Design review: a three-helix minibinder against a four helix bundle protein from Bacteroidota

The target is a four helix bundle protein from Bacteroidota, and the sequence used may be one domain of it. The binder is a 65-residue minibinder. Every structure and every outcome described here was computed by a model; none was measured in an experiment.

Target sequence: MAEENSIYSKPVYNLEERTYRFAKNVRIYIKKLPQTLANIEDAKQLIKSSGSVGANYIEANEALGKKDFAMRVKISRKEAKESAYFLKLIYETNPKEFEKEGIELYNDAVQLKKYCHQLLKSQNSNL

Starting design: DDEERRATLAKLEKYSQEDTPNRAIAKAYLEALKATDPDTEEGFKLLQKAMEHVVIIEVDREARQ

Predicted starting complex, target first:
Amino acid sequence: MAEENSIYSKPVYNLEERTYRFAKNVRIYIKKLPQTLANIEDAKQLIKSSGSVGANYIEANEALGKKDFAMRVKISRKEAKESAYFLKLIYETNPKEFEKEGIELYNDAVQLKKYCHQLLKSQNSNL
Amino acid sequence: DDEERRATLAKLEKYSQEDTPNRAIAKAYLEALKATDPDTEEGFKLLQKAMEHVVIIEVDREARQ
């Protein structure tokens, strides 16, 4: 079985999978952090928000109409913004060895927010 | 609705003609949408998945620029 086709890249093409991977990677990252009071409290918020991005997107996929879909996607967008905020707090207040992975996760959260924003724009929903 | 569907089909047509990894998947969505009744639950869900795919392509491109 070929690992990767030389003329075809296999990026992740669905947001349910991308949001799940984000939440998973956040939990792996948090496990590496020093167990300071700030990190413990920030990790609690980040675990909740990062999981909520995907949980609300799953609900959006079960929407019965455009209005219900938009409502759920707006919540996912909010949770992605919150995740980015806590990731930035964490990687800016921890040793440099945690910075690269933290920035990568921060960028992932920003991308999830952008997907949600663009979905709302595509439906001509109020941003 | 109709404008949303037309815009999605136009973007899928564009991406299905590009020499990029997105070509085959865009073509599959384009063909499926054309073969599916848009006034059914199946058609609605398919359009949502197609829109998601288009959004992923476009946002990912902005990130590379």

The starting design sat on the target mainly through its third helix. Near the start of that helix, F44 rested on the target's G65. Further along, M51 met S122, and E52 lay against N14, L15 and Y57, with its side chain hydrogen-bonded to the backbone of L15 and to Y57. I56 covered Y13, N14 and L15, while V55 and V59 lined a patch around Y115 and Q118. D60 formed a salt bridge with the target's R18 and a hydrogen bond with Y115. The other helices added less: E4 in helix 1 paired with K66, and I25 in helix 2 touched Y13. Each variant below is compared with the working design, meaning the best one up to that point.

1. The first variant carried E52->F/I56->V, both in helix 3. It was expected to hurt badly, and the starting design remained the working design. E52 had been hydrogen-bonded to the target's L15 backbone and Y57, and I56 had covered Y13, N14 and L15. The model found no dependable placement for the variant, so its new contacts cannot be read. Phenylalanine's side chain cannot form those hydrogen bonds, which may have contributed, but the two replacements were not separated.

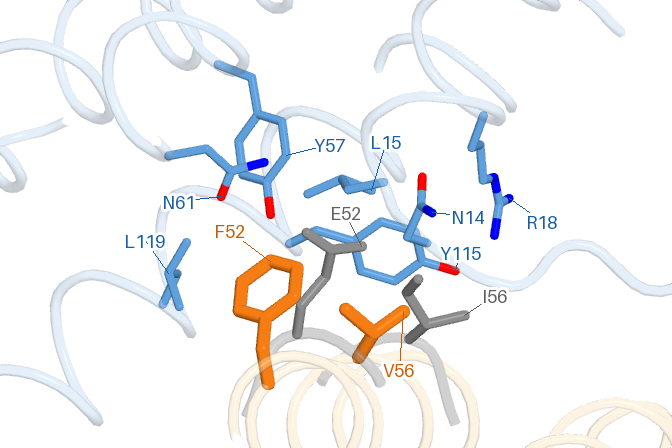
E52->F/I56->V beside the target's N14, L15, R18, Y57, N61, Y115 and L119, with the old side chains gray, the new ones orange and the target's residues blue. Here and below, any dashes link polar atoms that lie close in one sampled model; the description keeps to bonds found in a majority of the models.

2. Next came a single replacement in helix 3, K45->Y. The prediction was again strongly unfavorable, so the working design did not change. K45 had made only slight contact with the target's N61, E62 and A63, and the variant's own placement was too uncertain to interpret. Because nothing else changed, the expected harm belongs to this replacement. One likely factor is the loss of a positive charge close to the acidic E62.

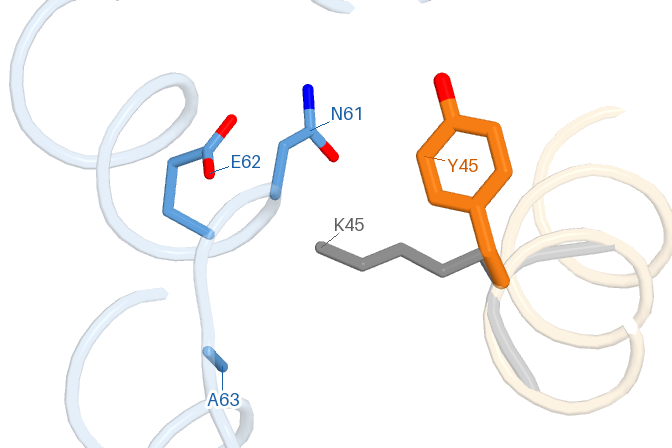
K45->Y laid onto the earlier design's pose, near the target's N61, E62 and A63.

3. P21->D/E52->D paired a loop position with a helix 3 position. This variant was expected to hurt badly, and it was not carried forward. P21 had no steady contact with the target, whereas E52 held L15 and Y57 through hydrogen bonds. No reliable pose emerged for the variant. Aspartate keeps the acid of glutamate on a shorter side chain, so reach may matter at position 52, although the change at P21 clouds that reading.

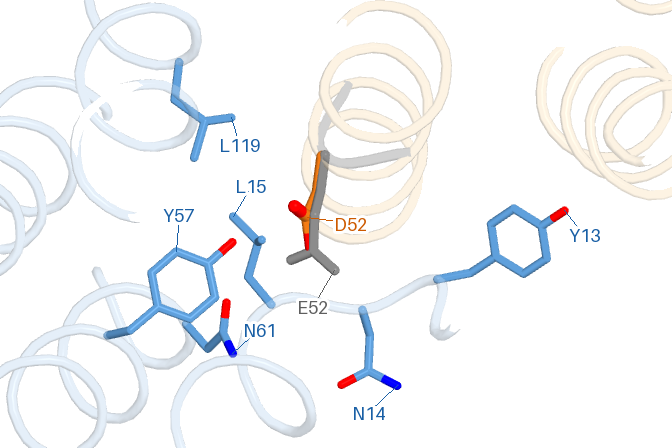
E52->D laid onto the earlier design's pose, near the target's Y13, N14, L15, Y57, N61 and L119.

4. Q48->R, alone in helix 3, was expected to help, and it became the working design. Q48 had only grazed the target's A60 and F69. R48 hydrogen-bonded through its side chain to the backbone of A63 and lay against F69, while the binder's F44 lost its contact with G65. Arginine's longer side chain plausibly explains the added reach, and as the only replacement it can take the credit.

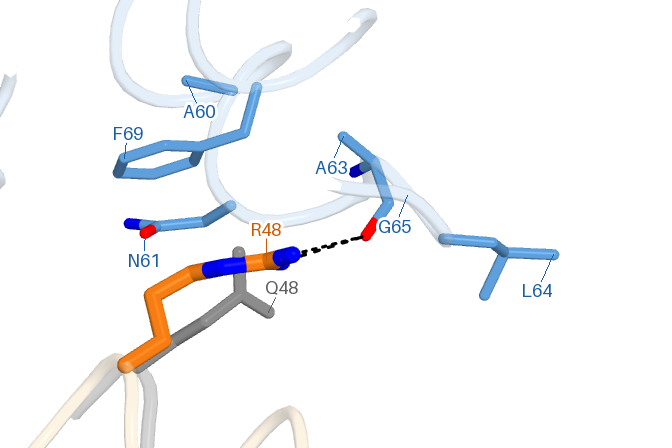
Q48->R near the target's A60, N61, A63, L64, G65 and F69.

5. With R48 in place, the next variant made two helix 3 replacements, H53->E/D60->N. The model expected it to hurt badly, and the working design stood. H53 had touched the target's Y13 only lightly, but D60 had formed a salt bridge with R18 and a hydrogen bond with Y115. The variant's pose was not trustworthy enough to show what replaced them. Asparagine has no charge to pair with R18, a probable part of the problem, though H53->E could also have contributed.

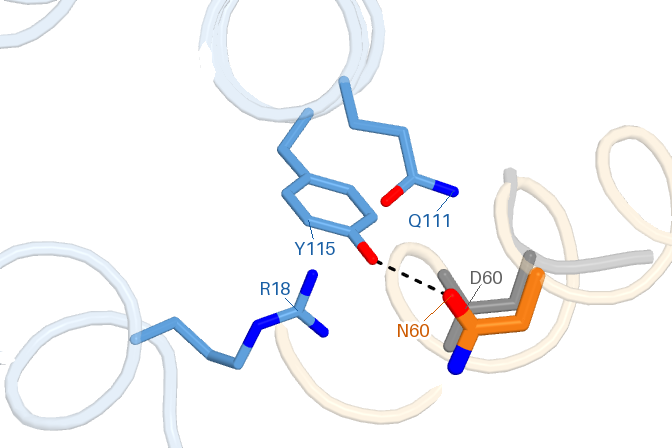
D60->N near the target's R18, Q111 and Y115.

6. Four replacements came together in N22->M/R48->K/V55->L/D60->E, the first in helix 2 and the rest in helix 3. A large loss was expected, so none was kept. In the working design, R48 held the A63 backbone and F69, V55 touched Y115, Q118 and L119, and D60 paired with R18; N22 had no steady contact. The model could not place the variant with confidence. Both R48->K and D60->E preserve charge, so lost charge does not explain the result, and the contacts do not show which replacement mattered.

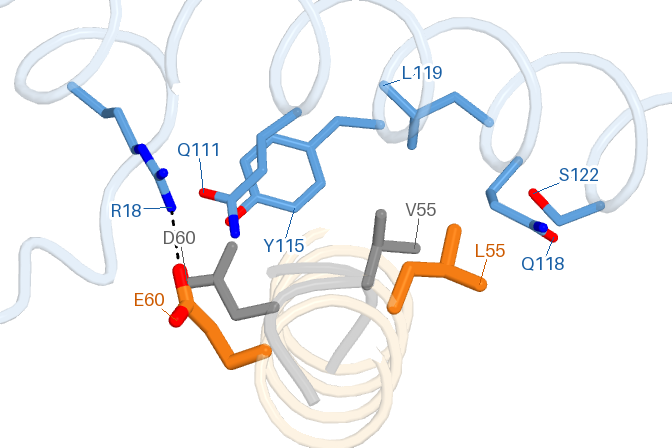
V55->L/D60->E near the target's R18, Q111, Y115, Q118, L119 and S122.

7. H53->F/V55->T changed two more helix 3 positions. Together they were expected to help, and both entered the working design. F53 now rested firmly against the target's Y13, where H53 had made slight contact. T55 kept V55's neighbors, Y115, Q118 and L119. Elsewhere, F44 gained contact with L64, G65 and K66, while R48 lost its hydrogen bond to the A63 backbone. An aromatic side chain facing Y13 is a reasonable explanation, but the pair was never split.

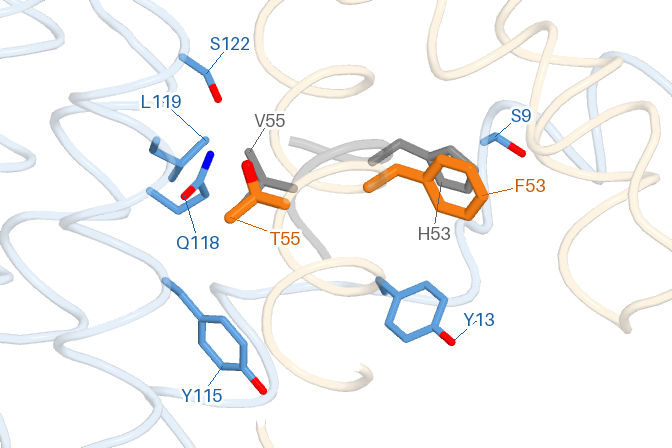
H53->F/V55->T near the target's S9, Y13, Y115, Q118, L119 and S122.

8. E3->A/A28->G/L30->F/R64->A spread replacements over all three helices. The variant was expected to help and became the working design. None of the four new side chains had steady contact with the target, and E3 had merely brushed N124 before it was replaced. The one reported gain was at E52, which regained contact with N14. The contacts do not explain the improvement, nor do they show which replacement was responsible.

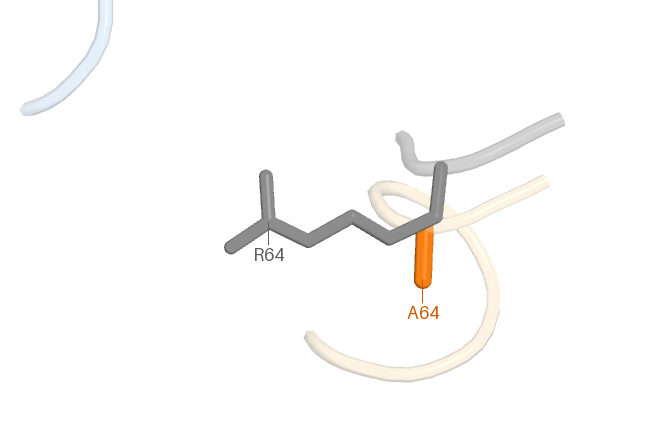
R64->A, with no target residue close enough to be drawn.

9. The next variant combined N22->H in helix 2 with E41->D in helix 3. It too was expected to help, and both replacements were carried forward. N22 had touched the target's Y13 and hydrogen-bonded to it; H22 kept the contact without the hydrogen bond. D41 stayed against L64, as E41 had. P21 gained contact with P11, and F44 gained A63. Histidine's aromatic ring may suit Y13, but the benefit cannot be assigned to either replacement.

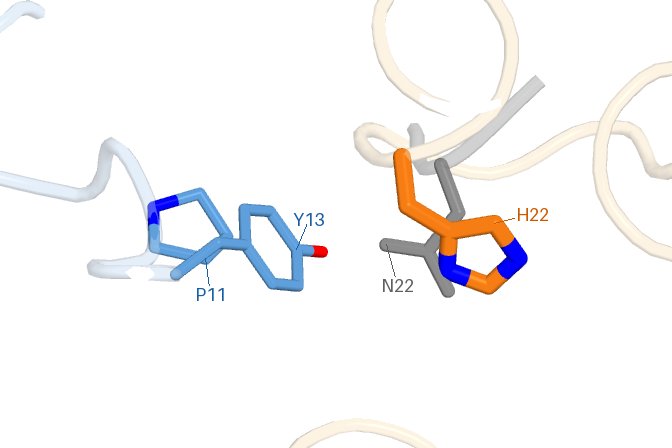
N22->H near the target's P11 and Y13.

10. K49->R/E52->I/E58->T/V59->L placed four replacements in helix 3. The variant was expected to hurt badly and was set aside. Some contacts were gained: R49 formed a salt bridge with the target's E16, and L59 kept V59's neighbors while adding a backbone hydrogen bond to Q111. I52 still touched L15 and Y57 and reached L119, but E52's hydrogen bonds were gone. T58 lost a slight contact with Q118. An isoleucine side chain cannot hydrogen-bond, so that loss may have outweighed the gains, though four changes came at once.

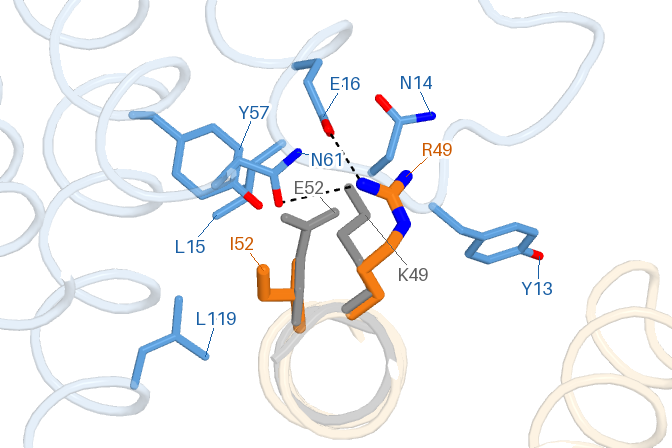
K49->R/E52->I near the target's Y13, N14, L15, E16, Y57, N61 and L119.

11. E4->Y in helix 1 was joined by K45->N in helix 3. A large loss was predicted, and the working design held. E4 had formed a salt bridge with the target's K66, and K45, by now, one with E62. Y4 moved to S122, and N45 had no steady contact. F44 also lost A63, and D41 lost L64. Both new side chains are neutral, so losing two charge pairs is the likeliest reason, without showing which counted more.

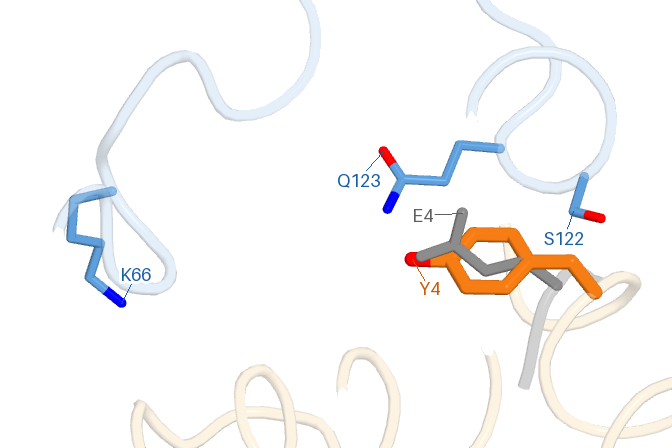
E4->Y near the target's K66, S122 and Q123.

12. V59->I/A63->K, both late in helix 3, was expected to make no real difference, and the working design was retained. I59 kept all of V59's neighbors: K114, Y115 and Q118. K63 lay against Q111, which A63 had only grazed, but D60 lost its hydrogen bond to that same residue. The similar size and greasiness of valine and isoleucine fit the unchanged contacts at position 59.

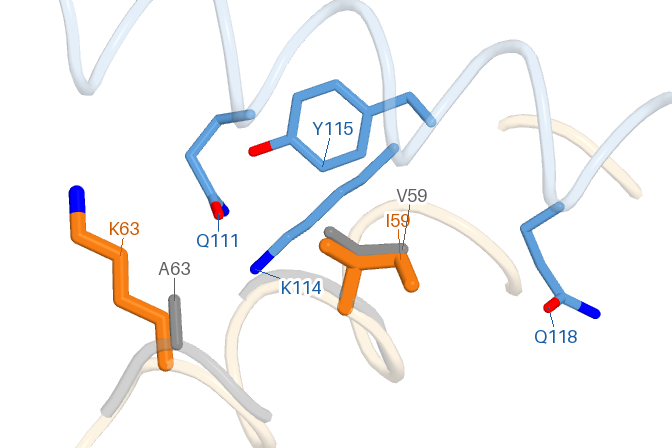
V59->I/A63->K near the target's Q111, K114, Y115 and Q118.

13. Another helix 3 pair, F44->M/E52->L, was expected to hurt badly and was not adopted. F44 had covered the target's A63, L64, G65 and K66, while E52 had held L15 and Y57 with hydrogen bonds. The variant had no pose firm enough to read. Leucine cannot replace E52's side-chain hydrogen bonds, a plausible cause, but the loss of F44's aromatic ring happened at the same time.

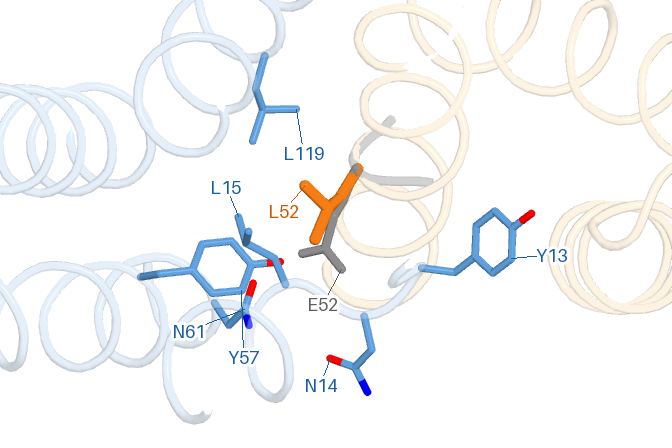
E52->L near the target's Y13, N14, L15, Y57, N61 and L119.

14. E4->L/F44->L/M51->L/T55->E touched helix 1 once and helix 3 three times. The prediction was a large loss, leaving the working design in place. L4 lost the salt bridge with the target's K66 and only grazed S122. L44 kept just a trace of contact with L64, L51 exchanged Q123 for L119, and E55 gained a hydrogen bond to S122 but lost Y115. Leucine is smaller than phenylalanine and has no charge to replace glutamate's, which may account for much of the lost contact, though not for each replacement's share of the harm.

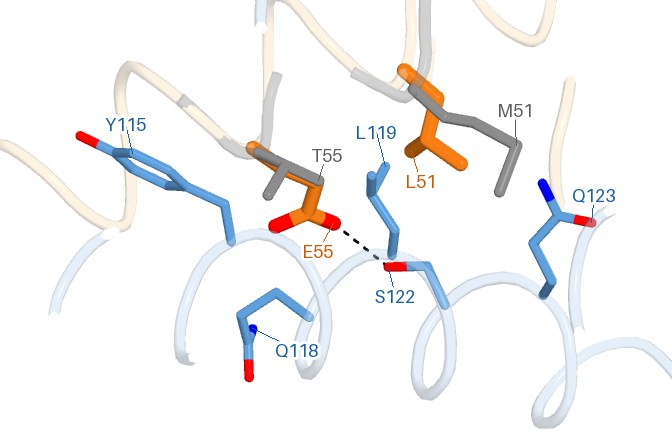
M51->L/T55->E near the target's Y115, Q118, L119, S122 and Q123.

15. P21->F in the loop was tested with R48->L in helix 3. This variant was expected to hurt badly, and neither replacement was kept. F21 touched K10 as well as P11, and L48 still lay against F69. F44 lost L64, D41 lost the same residue, and K45 lost contact with E62. Since the contact with F69 survived, it cannot explain the result; the loss of arginine's charge is one possibility.

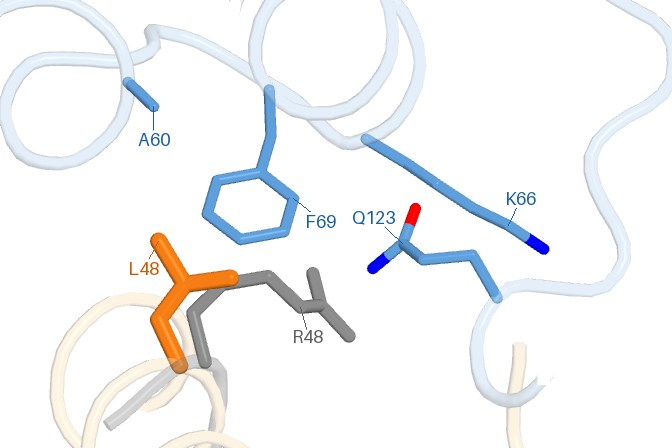
R48->L near the target's A60, K66, F69 and Q123.

16. D41->E/R48->V changed two helix 3 positions, returning the first to its original residue. The outcome was expected to be much worse, and the working design stayed put. E41 no longer had steady contact with the target's L64. V48 kept F69, while F44 lost A63 and K45 lost contact with E62. Valine is shorter than arginine and uncharged, which may matter at position 48, but the change at position 41 prevents a firm assignment.

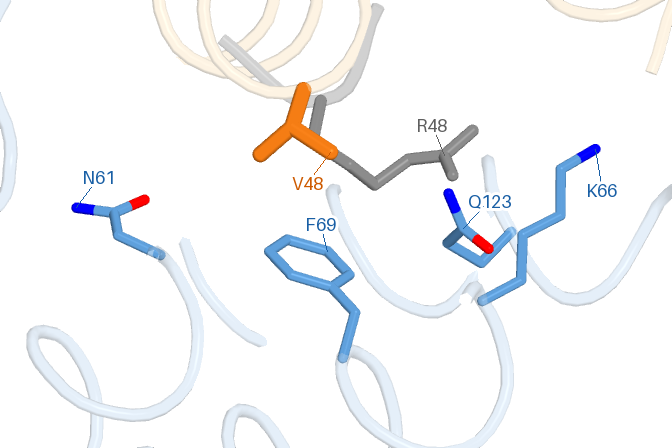
R48->V near the target's N61, K66, F69 and Q123.

17. E4->I/F44->W/E58->I/A63->R mixed one helix 1 replacement with three in helix 3. It was expected to hurt, plainly though less severely than many others, and was not carried forward. R63 formed a salt bridge with the target's D108 and touched N107 and Q111, and I58 settled on Q118. Against that, I4 lost the salt bridge with K66, W44 kept G65 and K66 but not A63 or L64, and K45 lost E62. Isoleucine's lack of charge explains the loss at position 4; the new contacts evidently did not compensate overall.

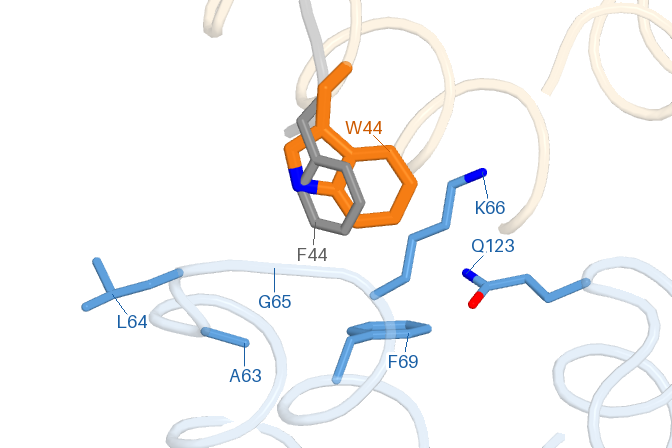
F44->W near the target's A63, L64, G65, K66, F69 and Q123.

The best design overall was the one reached with N22->H/E41->D. It also carried Q48->R, H53->F/V55->T and E3->A/A28->G/L30->F/R64->A, and it was expected to be far better than the starting design.

Final design: DDAERRATLAKLEKYSQEDTPHRAIAKGYFEALKATDPDTDEGFKLLRKAMEFVTIIEVDREAAQ

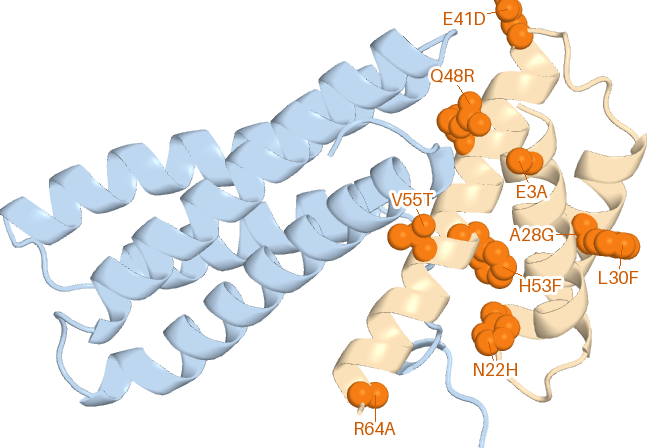
The whole final complex, with the target pale blue, the binder pale orange and the side chains that differ from the start shown as orange spheres.

What this target wants from a binder, as far as the predictions show, is a third helix that combines precise polar contacts with well-fitted nonpolar ones. They favor glutamate at position 52, facing L15 and Y57: phenylalanine, aspartate, isoleucine and leucine all appeared in variants expected to hurt badly, though never alone. Aspartate at 60, facing R18 and Y115, has similar support, since neither asparagine nor glutamate appeared in a successful variant.

Charge also appears to matter at the edges. Glutamate at 4 suits K66, and lysine at 45 suits E62; tyrosine at 45 was harmful on its own. Arginine at 48 has the clearest positive evidence, because it helped as a single replacement. Lysine, leucine and valine there appeared only in losing combinations.

Among the nonpolar contacts, phenylalanine at 44 fits the A63 to K66 stretch better than methionine, leucine or tryptophan seemed to, again with other changes present. Aromatic side chains at 53 and 22 look suited to Y13, and threonine at 55 is compatible with the patch around Y115. At 59, valine and isoleucine seem interchangeable.

The predictions advise against giving up the charged or hydrogen-bonding side chains at 4, 45, 52 and 60 for greasy ones, and against counting new contacts as progress by themselves. Several variants gained contacts and were still expected to hurt. Only Q48->R and K45->Y were tested alone, so the other lessons remain provisional until single replacements separate them.